# Mutating a nanobody against 2-C-methyl-D-erythritol 2,4-cyclodiphosphate synthase

The target was 2-C-methyl-D-erythritol 2,4-cyclodiphosphate synthase from Spirochaetota.

Target sequence: MYTGLGYDIHKLVRNRKFILGNIEIPYSKGFLAHSDGDVLIHALIDALLGAGGFGDIGSYFPDNDPAYKGIDSSLLLQKTMTMLTNEKYQLINIDATIICQKPKIGTYKDIIKEKLSQLTGLPKERISIKGKTKECMDSAGKGKAVEVFCAVLIKRGE

Starting nanobody: QVQLVESGGGLVQAGGSLRLSCAASRRGILFVDVAWFRQAPGKEREFVAKILLNGKTTTYGDSVKGRFTISRDNAEYLVYLQMDSLKPEDTAVYYCAASDKSSESYDESVFDYWGQGTQVTVSS

The predicted pose of the binder on its target:
């Protein structure tokens, strides 16, 4: 059994889509990023790479690589899952904490779990999504950014 | 061993169109860079087009720019080459090539995976 911990933060700006867990959530702002800025998927990738001993997301999907400009982050997750499968790793569970003042994400948690289940092959009941605020403190608490901490457990199969 | 498989080649009259497809021999493989090359009899293999993983960044050889369109369907793990306004000079064996690493080069040496090729013949 191997654990991984991932983290990501993206600034919220106007004229960008708010895409979280591969779900577009209606909002006046979205993520400033080289990709689509899906902070949840990025934190998940970071956790998976760490658990597999591959390193971090920046080493595999650098911000200055044109192959990833504007990319749908689910494609990066798919490549990461293939890396794990090639090394005979199996994903066991996902536990993510999303720190987001606005928009409120509570009504989207179930559809996000369903989408992550589809993308990873992990049963929905093995995926936990928790929403937090920071009591209006720091950039995430003041609505300027969204943070995600993601933990995963994997095992080596066969 | 992963290999690429091209399909859609054939005989077509000048001015016609063809669509080539490229897939890996195993499903579920999503390459970073995918390119098409072609080789006419007695000539060196030449670069035709390249598409990056984002599905939006493309590069074309000068002789095909404006007539050929490279595209990819990442959900289906397919890459296409749409060839319009075909000329007899487009007659060649067309090869799909791919890499798991991004590169600004379109030299043959940067691609690790290749297909066996598919014949395209353009008659006058």
């Amino acid at each position: 059994m191997y654990t991984g911990l991932g983290y990501d933060i993206h600034k919220l700006v106007r004229n960008r889509k708010f895409i979280l867990g591969n779900i577009e959530i209606p909002y006046s702002k979205g993520f400033l990023a080289h990709s689509d800025g899906d902070v949840l998927i990025h934190a998940l990738i970071d956790a998976l790479l760490g658990a597999g001993g591959f390193g971090d997301i920046g080493s595999y999907f650098p911000d200055n690589d044109p192959a990833y400009k504007g990319i749908d982050s689910s494609l990066l997750l798919q490549k990461t899952m293939t890396m794990l499968t090639n090394e005979k790793y199996q994903l066991i569970n996902i536990d993510a904490t999303i720190i987001c003042q606005k928009p409120k994400i509570g009504t989207y948690k179930d559809i996000i779990k369903e989408k992550l289940s589809q993308l990873t092959g992990l049963p929905k009941e093995r995926i936990s999504i928790k929403g937090k605020t920071k009591e209006c403190m720091d950039s995430a608490g003041k609505g300027k950014a969204v943070e995600v901490f993601c933990a995963v457990l994997i095992k080596r199969g066969e | 061993q992963v290999q690429l498989v091209e399909s859609g080649g054939g005989l077509v009259q000048a001015g016609g169109s063809l669509r080539l497809s490229c897939a890996a021999s195993r499903r579920g493989i999503l390459f970073v860079d995918v390119a098409w090359f072609r080789q006419a009899p007695g000539k060196e293999r030449e670069f035709v087009a390249k598409i990056l993983l984002n599905g939006k960044t493309t590069t074309y050889g000068d002789s095909v720019k404006g007539r050929f369109t490279i595209s990819r369907d990442n959900a289906e793990y397919l890459v296409y080459l749409q060839m319009d306004s075909l000329k007899p000079e487009d007659t060649a064996v067309y090869y799909c090539a791919a890499s798991d690493k991004s590169s600004e080069s379109y030299d043959e040496s940067v691609f690790d995976y290749w297909g066996q090729g598919t014949q395209v013949t353009v008659s006058s």

All structures and binding outcomes here were computed, not measured.

## Arginine in place of Leu52, threonine in place of Ser102

This mutant underperformed in silico against the starting nanobody, which remained the template, the best design so far. In the binder, Leu52 of CDR2 had rested on target Pro66 and Ala67, while Ser102 of CDR3 hydrogen-bonded to target Asp65. The mutant could not be placed reliably, but a long, charged arginine plausibly suited that small nonpolar patch poorly.

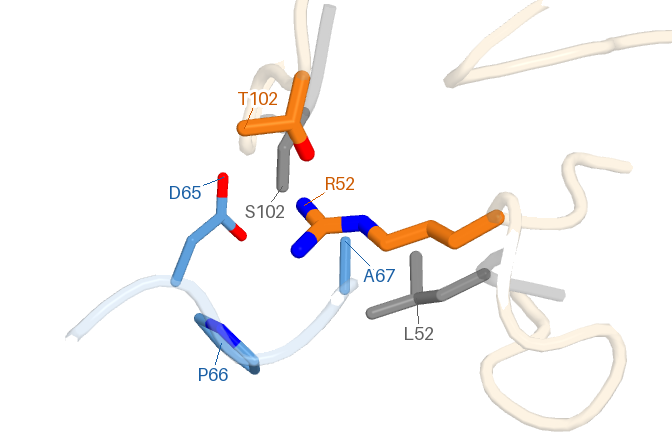
Arginine in place of Leu52 and threonine in place of Ser102, with old side chains gray, new ones orange, and target Asp65, Pro66 and Ala67 blue. Dashes in these pictures mark polar contacts in a single prediction; only those that persist from model to model count as bonds in the text.

## Phenylalanine in place of Leu30, alanine in place of Asp33, methionine in place of Val34

Together, these CDR1 mutations were predicted to improve binding. Binder Leu30 had lain against target Leu75 and Gln78, with a backbone hydrogen bond to Lys79. Phenylalanine preserved all this and also packed against Lys79, whose long hydrocarbon stem can support a ring. Binder positions 33 and 34 made no lasting contact before or after, though indirect contributions remained possible. All three mutations entered the template.

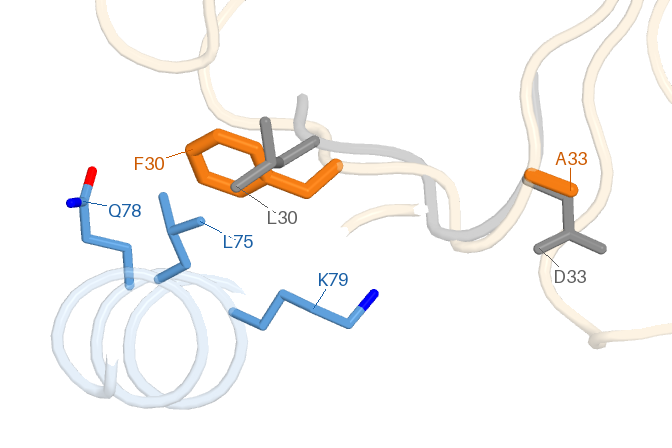
Phenylalanine in place of Leu30 and alanine in place of Asp33, with target Leu75, Gln78 and Lys79.

## Tyrosine in place of Leu52, serine in place of Asp100, glycine in place of Ser102

The combination was predicted to weaken binding greatly, and no dependable pose emerged. Tyrosine may have been too bulky for target Pro66 and Ala67, and glycine lacked the hydroxyl that serine could offer target Asp65. The binder's Asp100, in CDR3, had no stable partner in this template.

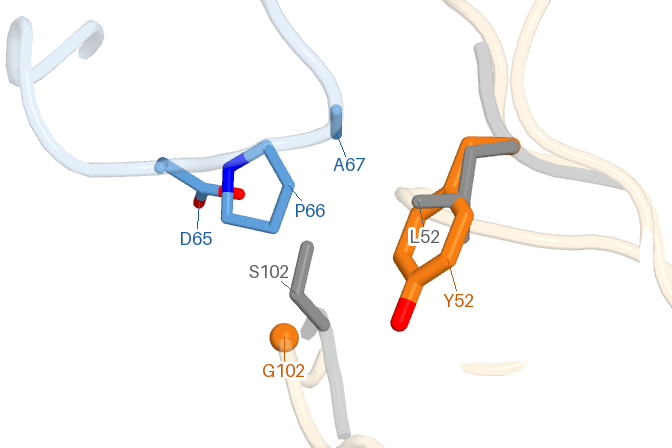
Tyrosine in place of Leu52 and glycine in place of Ser102, overlaid on the template's pose by target Asp65, Pro66 and Ala67.

## Methionine in place of Leu53, lysine in place of Thr57

These CDR2 mutations were expected to hurt considerably. Binder Leu53 had nestled against target Tyr68 and Ile71, whereas Thr57 only grazed target Pro66. With the mutant's placement uncertain, either a more flexible hydrophobic side chain or the added charge could have been responsible.

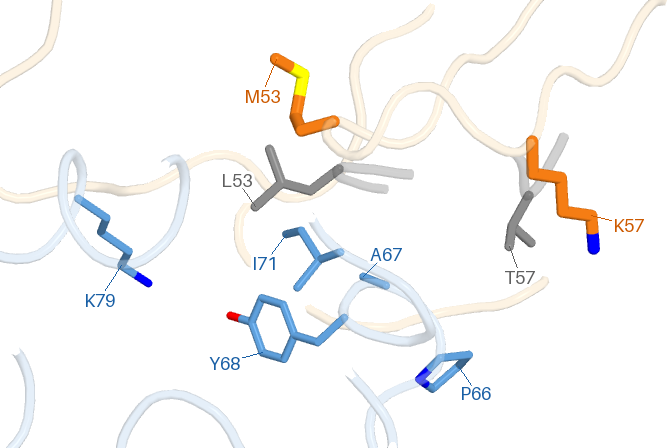
Methionine in place of Leu53 and lysine in place of Thr57, with target Pro66, Tyr68 and Ile71.

## Tyrosine in place of Arg27, threonine in place of Gly28

This CDR1 mutant outperformed the template in silico. Binder Arg27 had found no steady partner, but tyrosine packed against target Thr82 and Asn86, probably extending the interface usefully. Threonine gave up glycine's faint touch on target Thr82. Elsewhere, binder Val32 gained contact with target Ala67, while binder Phe30 left target Leu75. Both mutations were carried forward.

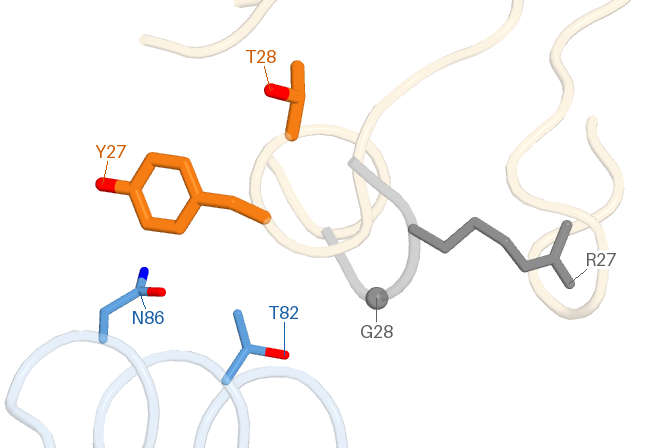
Tyrosine in place of Arg27 and threonine in place of Gly28 by target Thr82 and Asn86, with the earlier binder overlaid on the mutant's pose.

## Asparagine in place of Tyr27, aspartate in place of Phe31, histidine in place of Asn54

These mutations were predicted to destabilize the complex severely. In the binder's CDR2, Asn54 had hydrogen-bonded to the backbone of target Pro66, Ala67 and Lys69 and packed against Ala67 and Ile71. A histidine ring might not fit a site so suited to a small amide. However, the pose was unresolved, and CDR1 also lost the packing ring of Tyr27 and that of Phe31, which had brushed target Lys79.

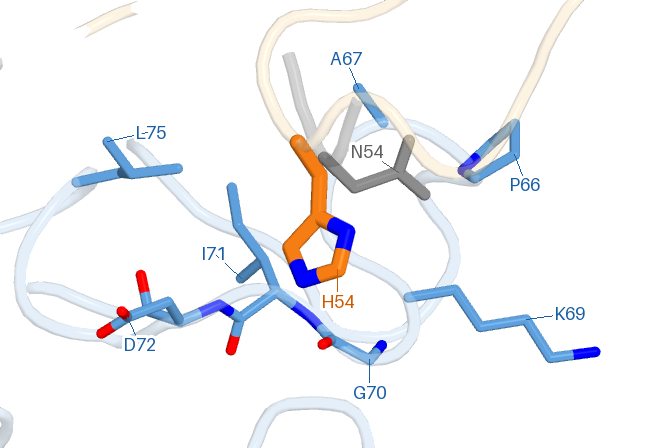
Histidine in place of Asn54, overlaid on the template's pose near target Pro66, Ala67, Lys69 and Ile71.

## Threonine in place of Arg26, methionine in place of Leu52

The pair was predicted to impair binding. Methionine kept leucine's contact with target Ala67 but lost Pro66, suggesting that shape mattered as well as hydrophobicity. In the binder's CDR1, Arg26 had skimmed target Thr82 and Thr85, and threonine skimmed only Thr82. Neighboring binder Tyr27 also let go of target Asn86.

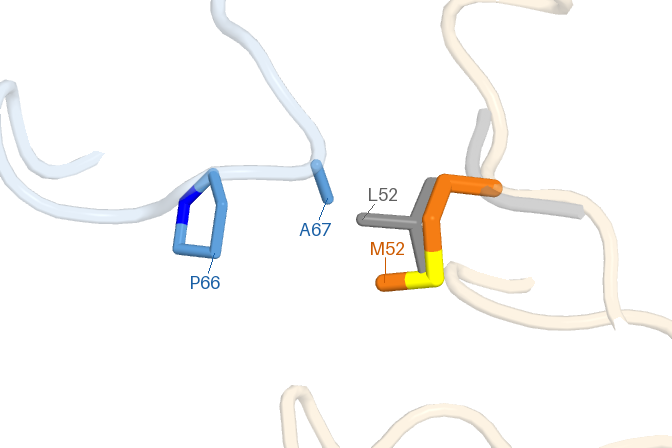
Methionine in place of Leu52, beside target Pro66 and Ala67.

## Phenylalanine in place of Tyr27, leucine in place of Phe30, methionine in place of Leu52

In silico, this mutant underperformed by a wide margin. Phenylalanine held neither target Thr82 nor Asn86, hinting that tyrosine's hydroxyl had helped seat the ring. Leucine traded packing on target Lys79 for Leu75, methionine again missed target Pro66, and binder Val32 left target Ala67. New hydrogen bonds from binder Thr57 and Tyr77, to the target's Pro66 backbone and Gln78 respectively, apparently did not compensate.

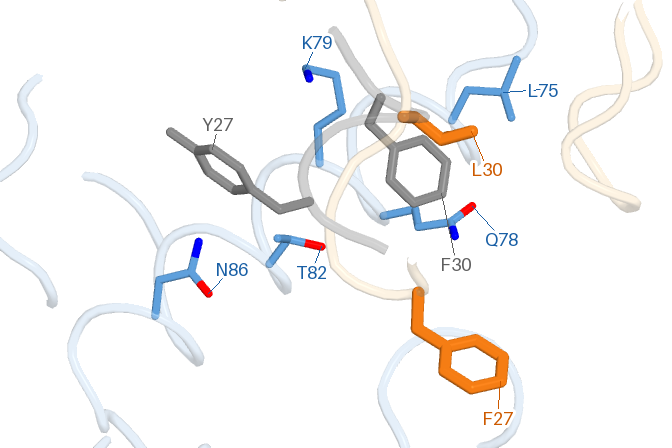
Leucine in place of Phe30 and phenylalanine in place of Tyr27, with target Leu75, Lys79, Thr82 and Asn86.

## Methionine in place of Tyr27, aspartate in place of Phe30, isoleucine in place of Phe31

Replacing these CDR1 rings was predicted to weaken binding sharply and left no trustworthy pose. The likely cost was lost aromatic packing along target Gln78, Lys79, Thr82 and Asn86. Aspartate could in principle pair with that lysine, but it offers little nonpolar surface and is costly to remove from water.

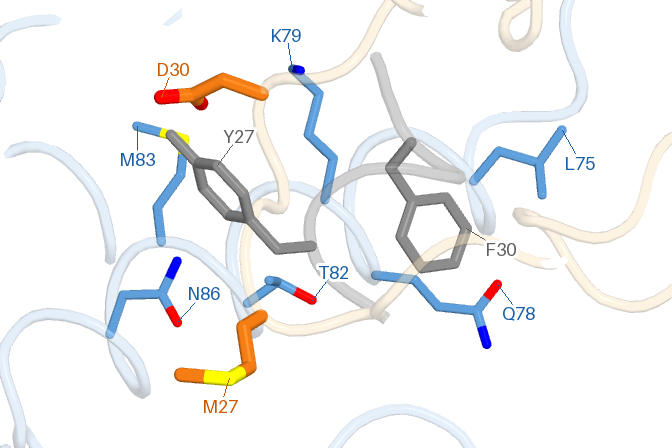
Aspartate in place of Phe30 and methionine in place of Tyr27, overlaid on the template's pose by target Gln78, Lys79, Thr82 and Asn86.

## Arginine in place of Tyr27, leucine in place of Phe30, arginine in place of Lys101

This set was expected to hurt. Binder Arg27 lost tyrosine's hold on target Thr82 and Asn86, and Leu30 kept its backbone hydrogen bond to target Lys79 without packing against it. Binder Val32 also parted from target Ala67. Neither side chain at CDR3 position 101 engaged the target steadily, which pointed toward CDR1 as the cause.

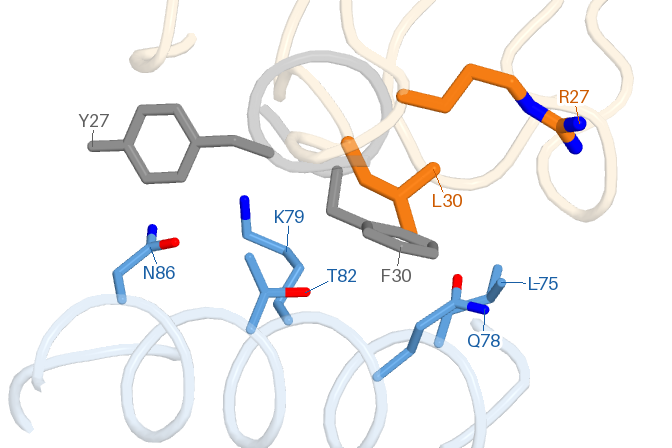
Leucine in place of Phe30 and arginine in place of Tyr27, with target Gln78, Lys79, Thr82 and Asn86.

## Valine in place of Leu52, threonine in place of Ser102

These chemically conservative mutations were predicted to impair binding heavily. No reliable structure showed why. The shorter valine may have failed to reach target Pro66 and Ala67, or threonine's extra methyl may have disturbed the hydrogen bond to target Asp65.

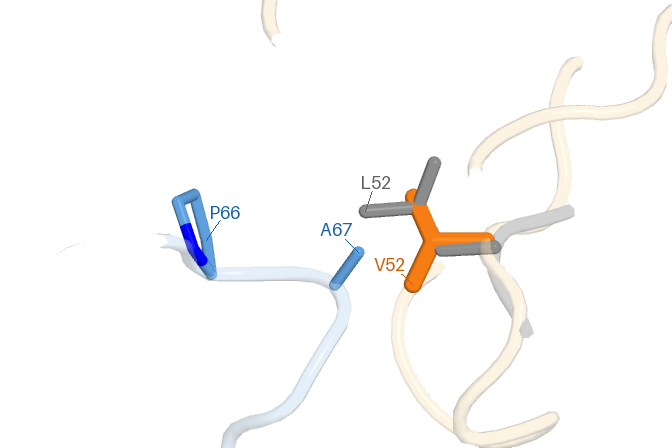
Valine in place of Leu52, beside target Pro66 and Ala67.

## Aspartate in place of Leu52, leucine in place of Asn54, leucine in place of Ser102

The mutant underperformed badly in silico, and its position on the target was uncertain. Each mutation reversed the polarity of a contact residue, a probable mismatch. Aspartate brought charge to the position facing target Pro66 and Ala67, while leucine side chains could not hydrogen-bond to the target's backbone or Asp65.

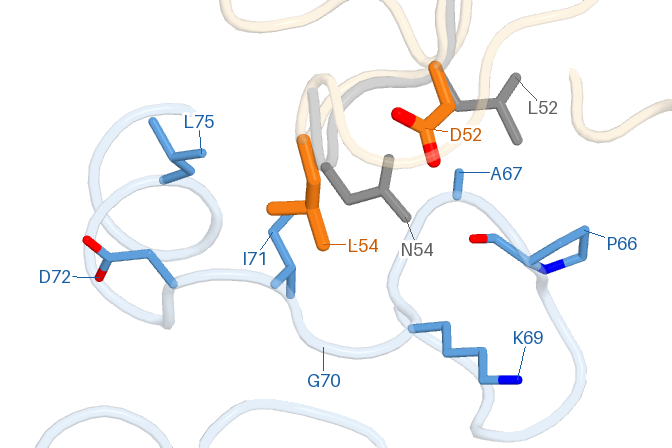
Leucine in place of Asn54 and aspartate in place of Leu52, overlaid on the template's pose near target Pro66, Ala67, Lys69 and Ile71.

## Arginine in place of Tyr27, leucine in place of Phe30

Restoring just these starting residues was predicted to destabilize the complex. CDR1 again lost packing on target Ala67, Lys79, Thr82 and Asn86, although binder Leu30 reached target Leu75 and framework Tyr77 hydrogen-bonded to target Gln78. The pair was therefore unfavorable even without a mutation at binder position 101.

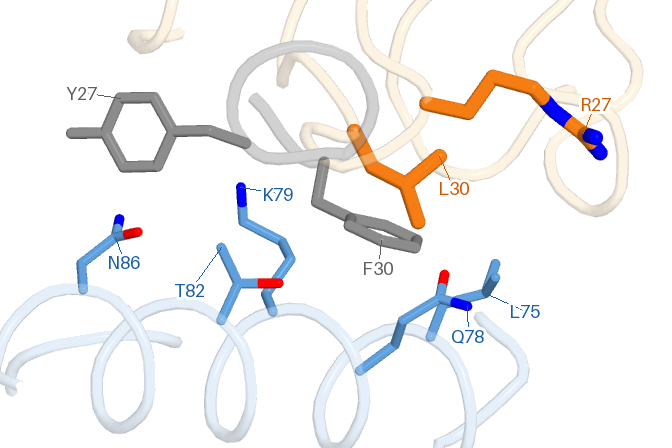
Leucine in place of Phe30 and arginine in place of Tyr27, with target Leu75, Gln78, Lys79, Thr82 and Asn86.

## Valine in place of Leu52, alanine in place of Leu53, glutamate in place of Asp100

These mutations were expected to hurt greatly, and they yielded no convincing pose. Shortening both CDR2 leucines probably reduced hydrophobic contact with target Pro66, Ala67 and Ile71. In this template, binder Asp100 formed a salt bridge with target Lys79; glutamate kept the charge but may have positioned it poorly.

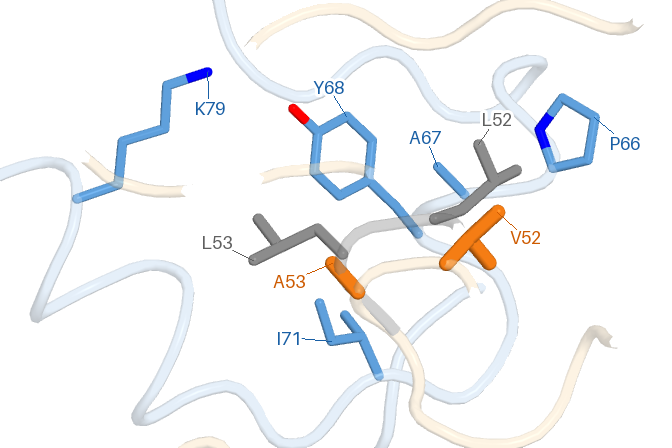
Alanine in place of Leu53 and valine in place of Leu52, with target Pro66, Ala67, Tyr68 and Ile71.

## Leucine in place of Phe30, glutamate in place of Lys56, aspartate in place of Ser102

Binding was predicted to weaken with this combination. Glutamate lost the hydrogen bond from CDR2 Lys56 to the backbone of target Gly70. Aspartate put a negative charge beside target Asp65, likely turning serine's attraction into repulsion. CDR1 also shed packing on target Ala67, Lys79 and Asn86, while binder Tyr77 gained a hydrogen bond to target Gln78.

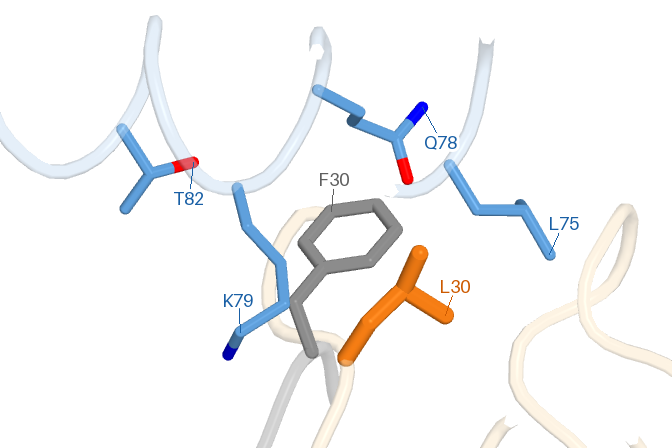
Leucine in place of Phe30, with target Leu75, Gln78, Lys79 and Thr82.

## Phenylalanine in place of Ile29, asparagine in place of Tyr106

The pair was predicted to strengthen binding greatly, and both mutations joined the template. Neither position, in CDR1 and CDR3 respectively, held the target before or after. Binder Phe30 gained packing on target Thr82, perhaps through a shift of its loop, but the contacts did not explain so large a gain.

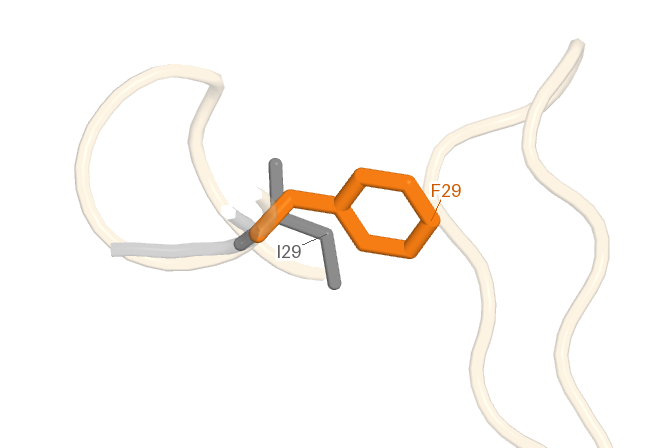
Phenylalanine in place of Ile29, with no target residue close enough to draw.

## Glutamine in place of Phe30, alanine in place of Asp100

Against the new template, this mutant underperformed markedly in silico. Binder Phe30 had packed along target Gln78, Lys79 and Thr82, whereas glutamine merely brushed Lys79. Alanine removed the salt bridge to the same lysine, suggesting that an anchor had been lost. Binder Phe29 now met target Leu75 and Gln78, but binder Val32 left target Ala67 and Tyr68.

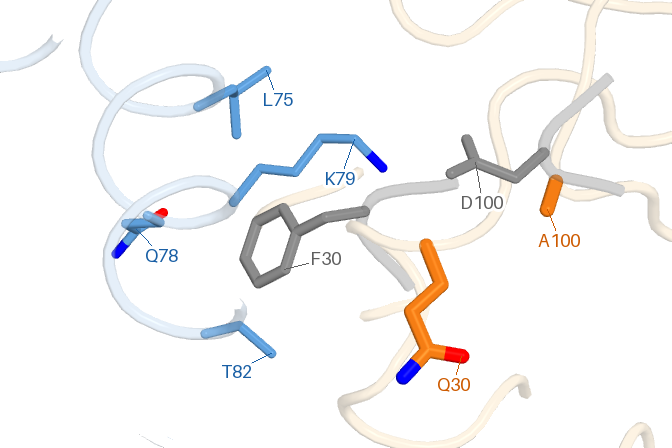
Glutamine in place of Phe30 and alanine in place of Asp100, with target Gln78, Lys79 and Thr82.

## Tryptophan in place of Val32, histidine in place of Lys56

Predicted binding was essentially unchanged, and the template was retained. In CDR1, tryptophan kept valine's contact with target Ala67, lost Tyr68, and both packed against and hydrogen-bonded to Asp65. Histidine lost lysine's hydrogen bond to the backbone of target Gly70, so gains and losses may have cancelled.

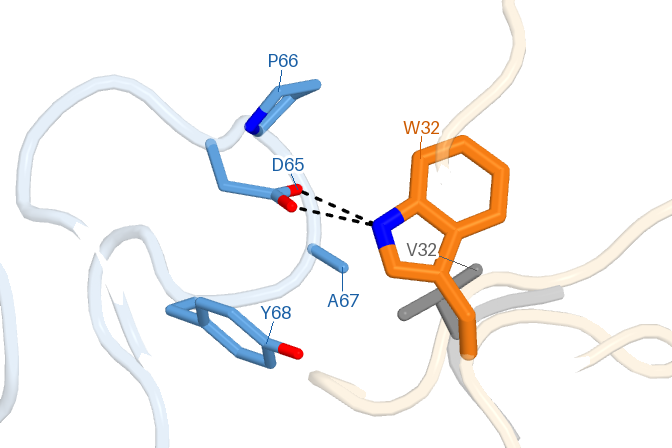
Tryptophan in place of Val32, with target Asp65, Ala67 and Tyr68.

## What the predictions favored

The best design carried tyrosine in place of Arg27, threonine in place of Gly28, phenylalanine in place of both Ile29 and Leu30, alanine in place of Asp33, methionine in place of Val34 and asparagine in place of Tyr106. It far outperformed the starting nanobody in silico, with a confidently modelled interface.

Final nanobody: QVQLVESGGGLVQAGGSLRLSCAASRYTFFFVAMAWFRQAPGKEREFVAKILLNGKTTTYGDSVKGRFTISRDNAEYLVYLQMDSLKPEDTAVYYCAASDKSSESNDESVFDYWGQGTQVTVSS

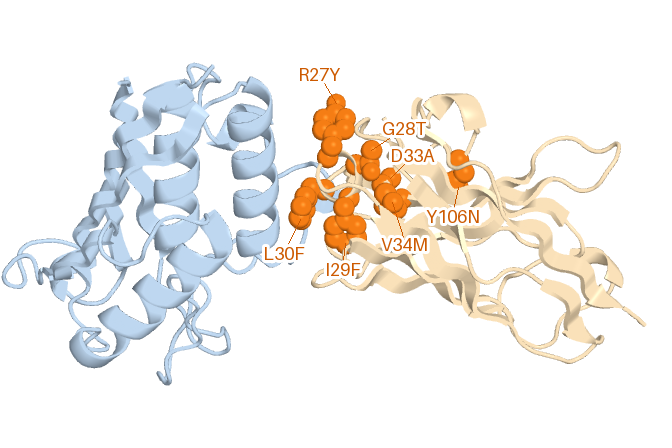
The whole final complex, with the target pale blue, the binder pale orange and side chains that differ from the start as orange spheres.

Along the target's helix, the predictions favored a binder with aromatic Phe30 against target Gln78, Lys79 and Thr82, and acidic Asp100 paired with that lysine. Framework Asn74 lay on target Leu75. Tyrosine was preferred at binder position 27, although its packing was not among the final design's steady contacts.

Across target residues 65 to 71, they favored nonpolar packing from binder Val32, Leu52 and Leu53, with tryptophan apparently tolerated at 32. The binder's Asn54 and Lys56 supplied hydrogen bonds to the target's backbone, and its small, neutral Ser102 met target Asp65.

Because mutations came in groups, these preferences remained inferences, and positions away from the interface mattered too. The predictions argued against stripping CDR1 of its rings, reshaping or charging the CDR2 leucines, replacing binder Asn54, and setting a negative charge beside target Asp65.